The target was an SCP2 sterol-binding domain-containing protein from Candidatus Binatus sp., possibly a single domain of it: MTAIADMPVRLADGSTSGLASIVQQFLEQQLADSASRRRRAGRLHGRLGLTATDYRASVTVDFRGDQIAVCDGSAEPLDASIAGTYRSLTELLQGRSNPLIEHLRGRLKVTSRLRNLFLPLRVHRLMKLARDGAR

The starting binder was a nanobody: QVQLQESGGGLVQPGGSLRLSCTASESDFIIFYMGWYRQISGKERELVARIRIYSGRTDYSDSVKGRFTITRDNTKNTVYLQMNSLKRGDTAVYYCNANAYSPREKQDIWGQGTQVTVSS

Backbone model:
């Protein structure tokens, strides 16, 4: 039984950057009206760092199971990180690109700790489903 | 920086239909909301319909529910407003609106406005 009604996506206290707001809005909108996407998000645990290298800006998305927190900066320890230009990151957030493929092409730098190796791909699958209007 | 291209207005008889479209220009900004407001002569601009781009959730004013439908093309920066069963009271200038974000700023963007006239 799941008790997750809305899956809150919150900006952490003091996190006011535009990048944090963009990430929060993508996640909030993509989860708001889909119970299946909320269930998938509820299975994610860990901290994913996102860095827009051309803006020298970083955020951390903390998947907690019952909520998601987005905060400014790189909040160690990270389970995974993705770095690239703002444009490359927004394409990824829109579900338009695959982090593994973009890593092999050199457009994104993707790292993961062994205990949560697939976090970037699981987040990508969540974002891709929302982009395509998934069922 | 983001520009909105509107089309689809005009003159129509009561009971008729029109379809408005609004396309946002490509930019570094990401749009999370798009929709239409209208300004009936002598009145304040009011919300007609709005869509949340990434969830598809829609909001309508009570005066247009059941008659107007807002949709988004999954692959475009374009939204459509299908206006059916038009009434004389729907005569107004319709403005496309978008809320756009970048890492540095938020913009509230408005189109030029499209005249819709319902008259016999």
């Amino acid at each position: 039984m799941t008790a997750i009604a809305d899956m809150p996506v919150r900006l952490a206290d003091g996190s006011t950057s535009g990048l944090a707001s963009i990430v929060q809005q993508f996640l909030e909108q993509q989860l708001a009206d889909s119970a299946s996407r909320r269930r998938r998000a509820g299975r994610l645990h860990g901290r994913l760092g996102l860095t827009a290298t051309d803006y020298r800006a970083s955020v951390t998305v903390d998947f907690r199971g019952d909520q998601i927190a987005v905060c400014d900066g790189s909040a160690e320890p990270l389970d995974a990180s993705i770095a690239g230009t703002y444009r490359s990151l927004t394409e990824l957030l829109q579900g338009r690109s695959n982090p593994l493929i973009e890593h092999l092409r050199g457009r994104l730098k993707v790292t993961s700790r062994l205990r949560n190796l697939f976090l970037p791909l699981r987040v990508h699958r969540l974002m891709k489903l929302a982009r395509d209007g998934a069922r | 920086q983001v520009q909105l291209q509107e089309s689809g207005g005009g003159l129509v008889q009561p009971g008729g239909s029109l379809r408005l479209s609004c396309t946002a220009s490509e930019s570094d900004f990401i749009i999370f909301y798009m929709g239409w407001y209208r300004q009936i002569s002598g009145k304040e601009r009011e919300l007609v319909a709005r869509i949340r781009i990434y969830s598809g959730r829609t909001d309508y004013s009570d005066s247009v529910k059941g008659r107007f439908t807002i949709t988004r093309d999954n692959t475009k920066n374009t939204v459509y407003l299908q206006m059916n069963s038009l009434k004389r009271g729907d005569t107004a200038v319709y403005y496309c609106n978008a809320n756009a974000y970048s890492p540095r700023e938020k913009q509230d963007i408005w189109g030029q406005g499209t005249q819709v006239t319902v008259s016999s």

The site was largely helical, with target Ile22, Phe26, Tyr55 and Tyr86 offering nonpolar surface beside polar Gln25, Gln29 and Asp33. The nanobody met it through Asp28, Ile30 and Phe32 in CDR1, Tyr54, Ser55 and Arg57 in CDR2, and Tyr101, Pro103 and Arg104 in CDR3 (numbered sequentially along each chain).

All structures and outcomes described here were computed, and remain plausible but untested predictions. Each design was made from and compared with the template, the best sequence up to that point.

## Design 1

S55G removed the CDR2 serine side chain that rested against target Gln29. Predicted affinity was essentially unchanged, and the template stood. Gly55 only grazed target Gln29 and Asp33, while binder Arg52 settled against that glutamine, perhaps compensating.

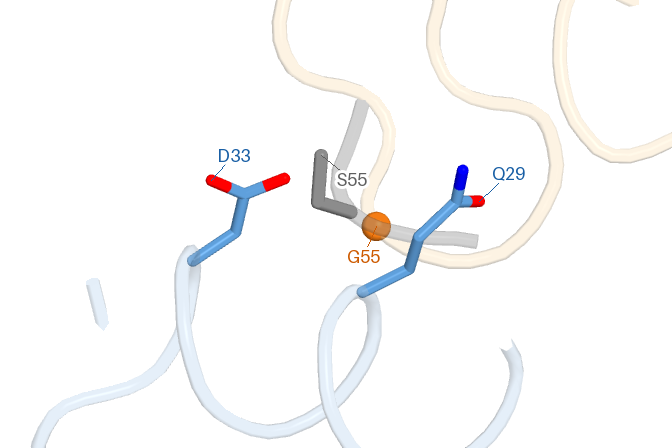
S55G beside target Gln29 and Asp33, with the old side chain gray, the new residue orange and target residues blue. Throughout, dashed lines are the polar contacts of just the one model drawn; some don't hold up in repeat predictions, and the text doesn't count them.

## Design 2

D28I/S102T/P103Q replaced Asp28, backbone-bonded to target Tyr86, the loosely contacting Ser102, and Pro103, which lay against target Tyr55 and Tyr86 and shared a backbone hydrogen bond with Gly18. The design came out behind in the prediction. The pose shifted, Ile28 found no stable partner, and Gln103 bonded to both target tyrosines instead of Gly18. Losing proline's rigidity may have unsettled CDR3.

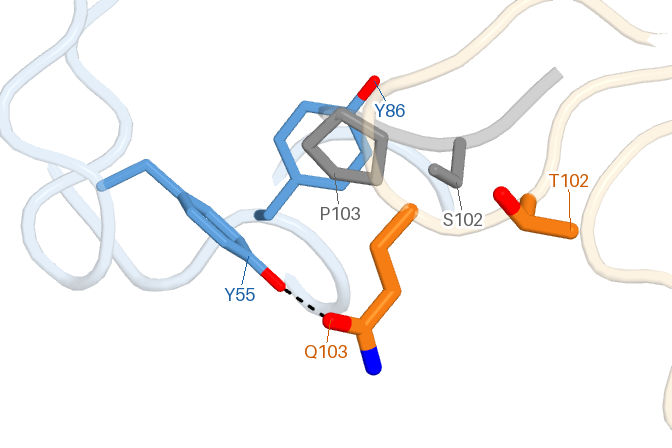
P103Q and S102T near target Tyr55 and Tyr86, with the old binder laid onto the new pose.

## Design 3

S102A took the hydroxyl from a CDR3 serine that skimmed target Gly18, Ile22 and Tyr86. The prediction was about level, so the template was kept. Alanine sat just as loosely, and new salt bridges from binder Asp28 and Arg52 to target Arg87 and Glu28 brought no evident benefit.

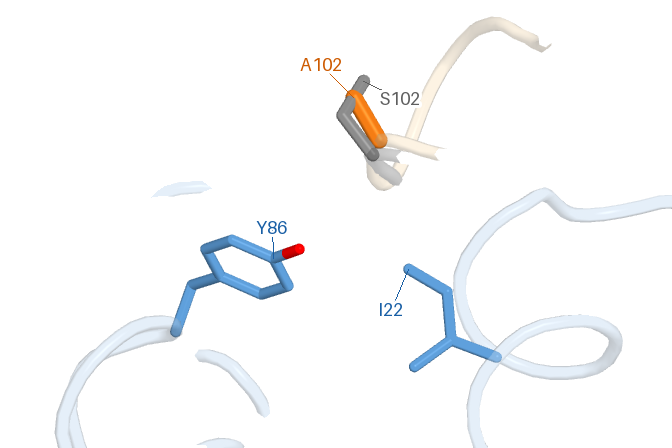
S102A near target Ile22 and Tyr86.

## Design 4

G56N gave a side chain to a CDR2 glycine that had no lasting target contact. Predicted affinity rose, and this design became the template. Asn56 lay against target Asp33 and formed a backbone hydrogen bond with it, probably securing this edge of the interface.

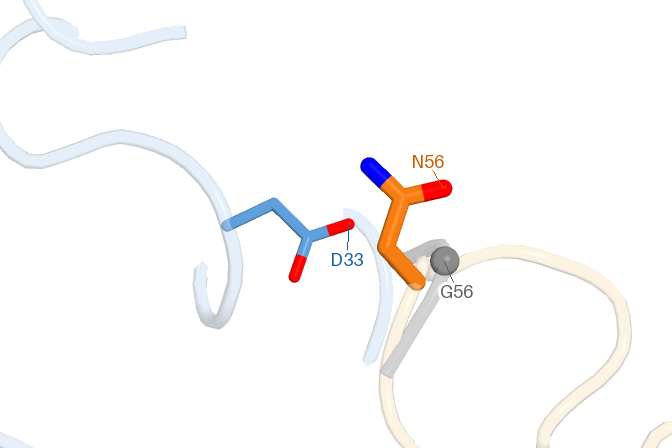
G56N beside target Asp33.

## Design 5

Y54L/S55T/Y101F changed Tyr54, which contacted target Phe26, Gln29 and Gln94; Ser55, beside target Gln29; and Tyr101, against target Ser21 and Ile22. Predicted affinity fell sharply. Phe101 preserved the packing, but Leu54 lost target Gln94, and Thr55 bonded to target Asp33 while binder Asn56 ceased to. Either loss could have contributed.

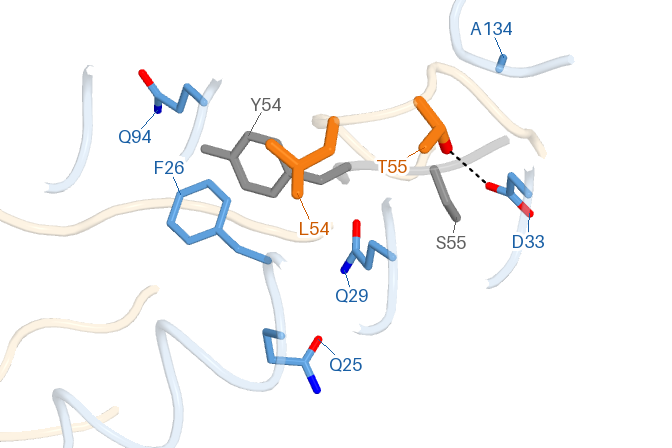
Y54L and S55T among target Phe26, Gln29, Asp33 and Gln94.

## Design 6

I53S/S102N altered two marginal contacts, Ile53 near target Gln29 and Ser102 near target Gly18, Leu19, Ile22 and Tyr86. The pair came out ahead in the prediction and joined G56N in the template. Ser53 gained a backbone hydrogen bond to target Gln29, whereas Asn102 stayed peripheral and Tyr54 lost its packing against target Gln94. The new bond was a plausible cause, although neither substitution was tried alone.

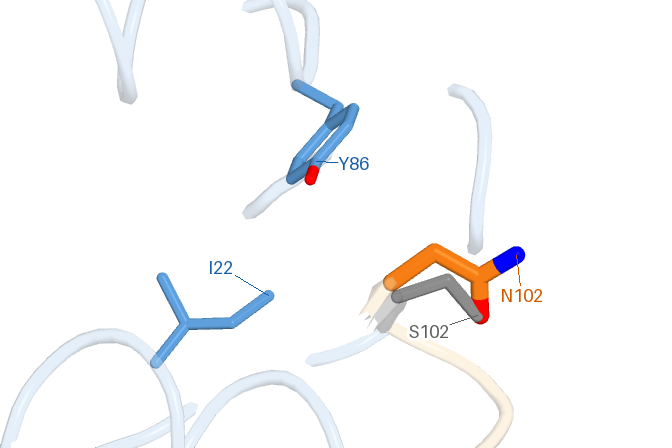
S102N near target Ile22 and Tyr86.

## Design 7

F32E/Y54R/R104L replaced Phe32, nestled among target Ile22, Gln25, Phe26 and Gln29; Tyr54, on target Phe26 and Gln29; and Arg104, on target Tyr55. The prediction put this design far behind. No reliable pose emerged, so its contacts could not explain the result, though charges would be expected to suit the nonpolar patch poorly.

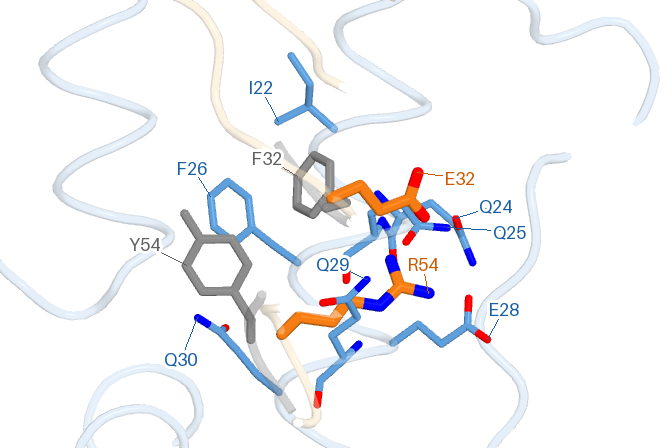
Y54R and F32E laid onto the template's pose, near target Ile22, Gln25, Phe26 and Gln29.

## Design 8

F32T/Y54K exchanged the same two aromatic residues, both in contact with target Phe26. A large fall in predicted affinity followed. Lys54 kept its main packing partners and reached the target backbone at Leu93 and Gln94, but Thr32 packed only against target Gln25. Threonine was probably too small to cover the hydrophobic surface.

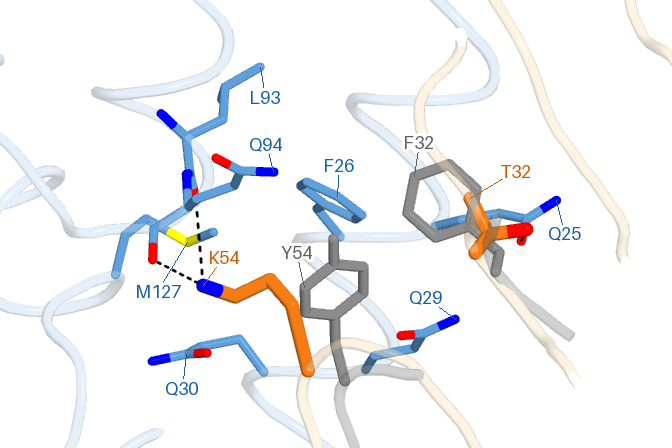
Y54K and F32T with target Gln25, Phe26, Gln29, Leu93 and Gln94.

## Design 9

D28M/R52L/S55H replaced Asp28, hydrogen-bonded to target Tyr55 and Tyr86, and two CDR2 residues lying against target Gln29. It finished far behind in the prediction. Met28 lost the bond to target Tyr55, and His55 spread onto target Ala32 and Asp33. Binder Ser53 and Asn56 both lost their backbone bonds, suggesting that CDR2 had been displaced.

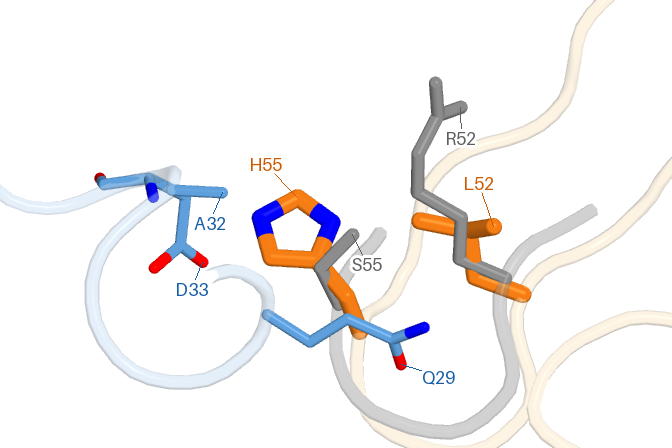
S55H and R52L beside target Gln29, Ala32 and Asp33.

## Design 10

Y54R alone replaced the tyrosine that lay on target Phe26 and Gln29 and hydrogen-bonded to Gln94. Predicted affinity fell. Arginine retained the packing but not the bond to target Gln94, and binder Ser53 lost its bond to target Gln29. A flexible, charged chain apparently supported the loop less well than the ring. The steeper fall in design 7 probably involved its other substitutions.

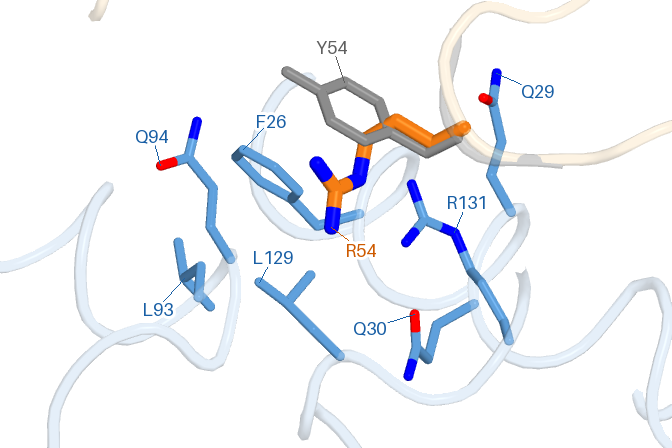
Y54R among target Phe26, Gln29 and Gln94.

## Design 11

R52Q/E105G/Q107G changed Arg52, against target Gln29; Glu105, which brushed target Gly18; and Gln107, which had no persistent contact. Predicted affinity rose, and all three were carried forward. Gln52 still rested on target Gln29 and the glycines added no contacts, while binder Pro103 lost a bond to target Leu19 and binder Arg104 left target Tyr55. The contacts did not explain the gain.

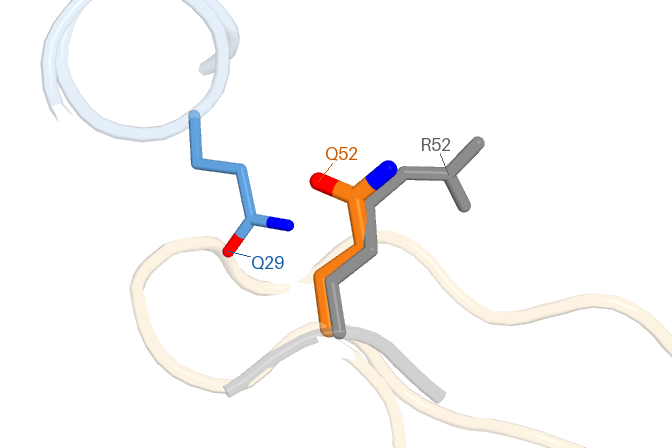
R52Q beside target Gln29.

## Design 12

F32I/Y33F/Y54E altered the two rings on target Phe26, along with binder Tyr33, which lightly touched target Gln25 and Gln29. This design came out behind in the prediction. Ile32 no longer reached target Ile22, Glu54 lost target Gln94, and Phe33 made no stable contact. Reduced aromatic packing was a likely contributor.

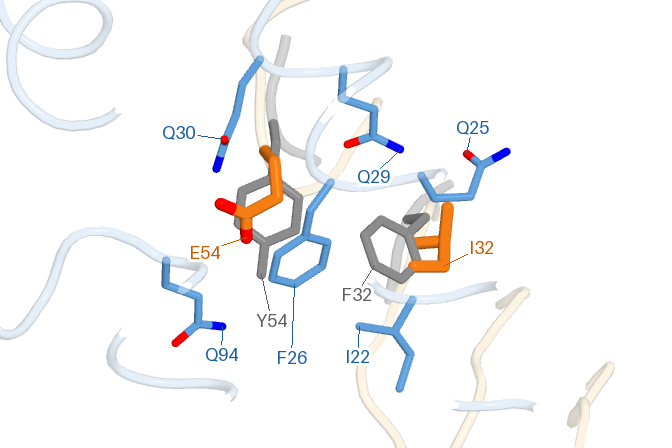
Y54E and F32I with target Ile22, Phe26, Gln29 and Gln94.

## Design 13

S53N/Y54N/P103V replaced two residues backbone-bonded to target Gln29 and the proline against target Tyr55 and Tyr86. Predicted affinity fell. Val103 reproduced the proline's contacts, but both new asparagines largely disengaged, and binder Asn56 lost its bond to target Asp33. The cost therefore seemed to lie in CDR2.

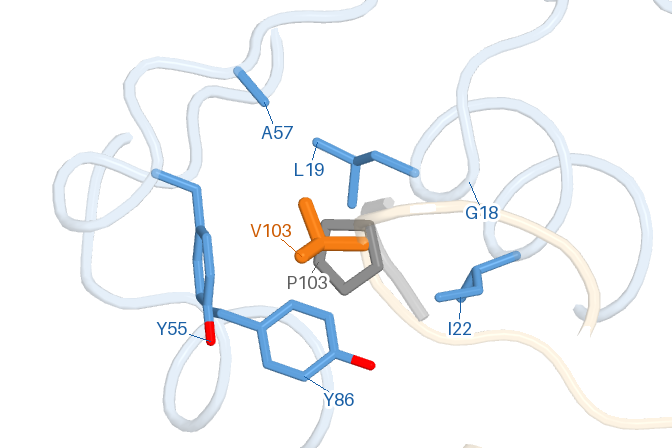
P103V near target Gly18, Tyr55 and Tyr86.

## Design 14

F32L/S55K changed the ring spanning target Ile22, Gln25, Phe26 and Gln29, and the serine beside that last residue. The prediction placed the pair far behind. Leu32 reached only target Gln25 and Phe26. Lys55 formed a salt bridge with target Asp33 but approached target Arg37, and binder residues 53, 54 and 56 lost their backbone bonds. These losses and the charge repulsion probably outweighed the bridge.

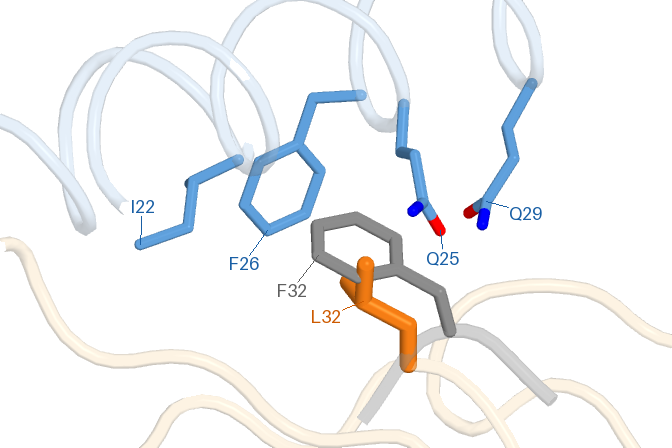
F32L against target Ile22, Gln25, Phe26 and Gln29.

## Design 15

F32W/Y101N substituted two aromatic residues that shared target Ile22. Predicted affinity fell steeply. Trp32 kept most of the phenylalanine's contacts, Asn101 traded packing on target Ser21 for a bond to target Gln25, and Pro103 lost its bond to target Gly18. Either the bulkier ring or the missing tyrosine might have disturbed CDR3.

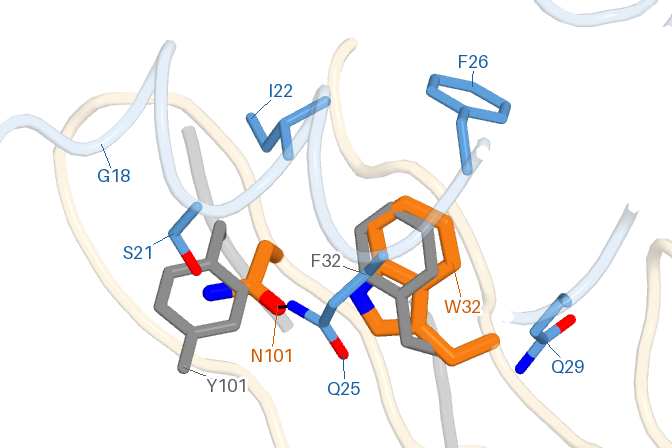
F32W and Y101N near target Gly18, Ser21, Ile22 and Gln25.

## Design 16

F32M/S55R replaced two residues touching target Gln29, of which Phe32 also covered target Ile22, Gln25 and Phe26. In the prediction, it came out behind. Arg55 made a salt bridge with target Asp33, but neither Met32 nor binder Ile30 packed against target Phe26, a loss that the bridge apparently could not offset.

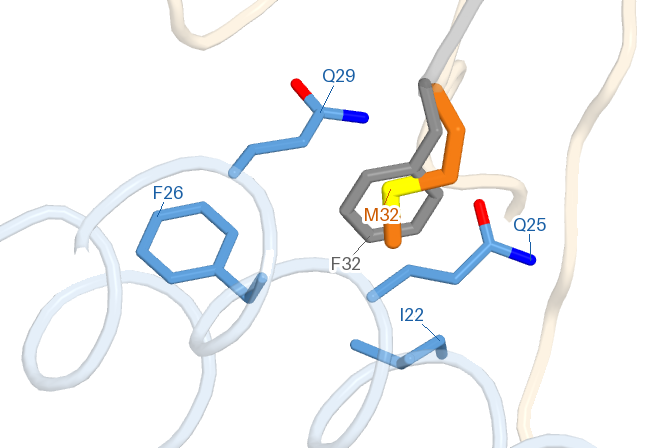
F32M against target Ile22, Gln25, Phe26 and Gln29.

## What the predictions favored

Design 11 was the best overall, carrying R52Q/I53S/G56N/S102N/E105G/Q107G. It came out far ahead of the start in the prediction, with a confidently modelled interface. Its sequence was: QVQLQESGGGLVQPGGSLRLSCTASESDFIIFYMGWYRQISGKERELVARIQSYSNRTDYSDSVKGRFTITRDNTKNTVYLQMNSLKRGDTAVYYCNANAYNPRGKGDIWGQGTQVTVSS

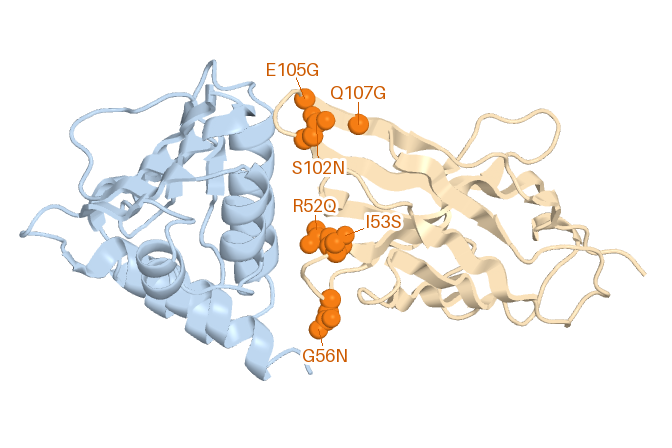
The final complex, with the target pale blue, the binder pale orange and side chains differing from the start as orange spheres.

The predictions favored an aromatic core on the binder: Phe32 across target Ile22, Gln25, Phe26 and Gln29, Tyr54 between target Phe26 and Gln94, and Tyr101 on target Ser21 and Ile22. Every design that replaced one of these fell behind, although only Tyr54 was changed alone. Around them, binder Asp28 supplied hydrogen bonds, while Ile30 and Pro103 supplied nonpolar packing.

In CDR2, the predictions favored modest polar residues, with Ser53 and Asn56 making backbone hydrogen bonds to target Gln29 and Asp33. Binder position 55 appeared best kept small: glycine was tolerated, whereas larger residues occurred only in losing combinations, even when they formed salt bridges. The changes to avoid were those that traded aromatic packing or these backbone bonds for added charge or bulk.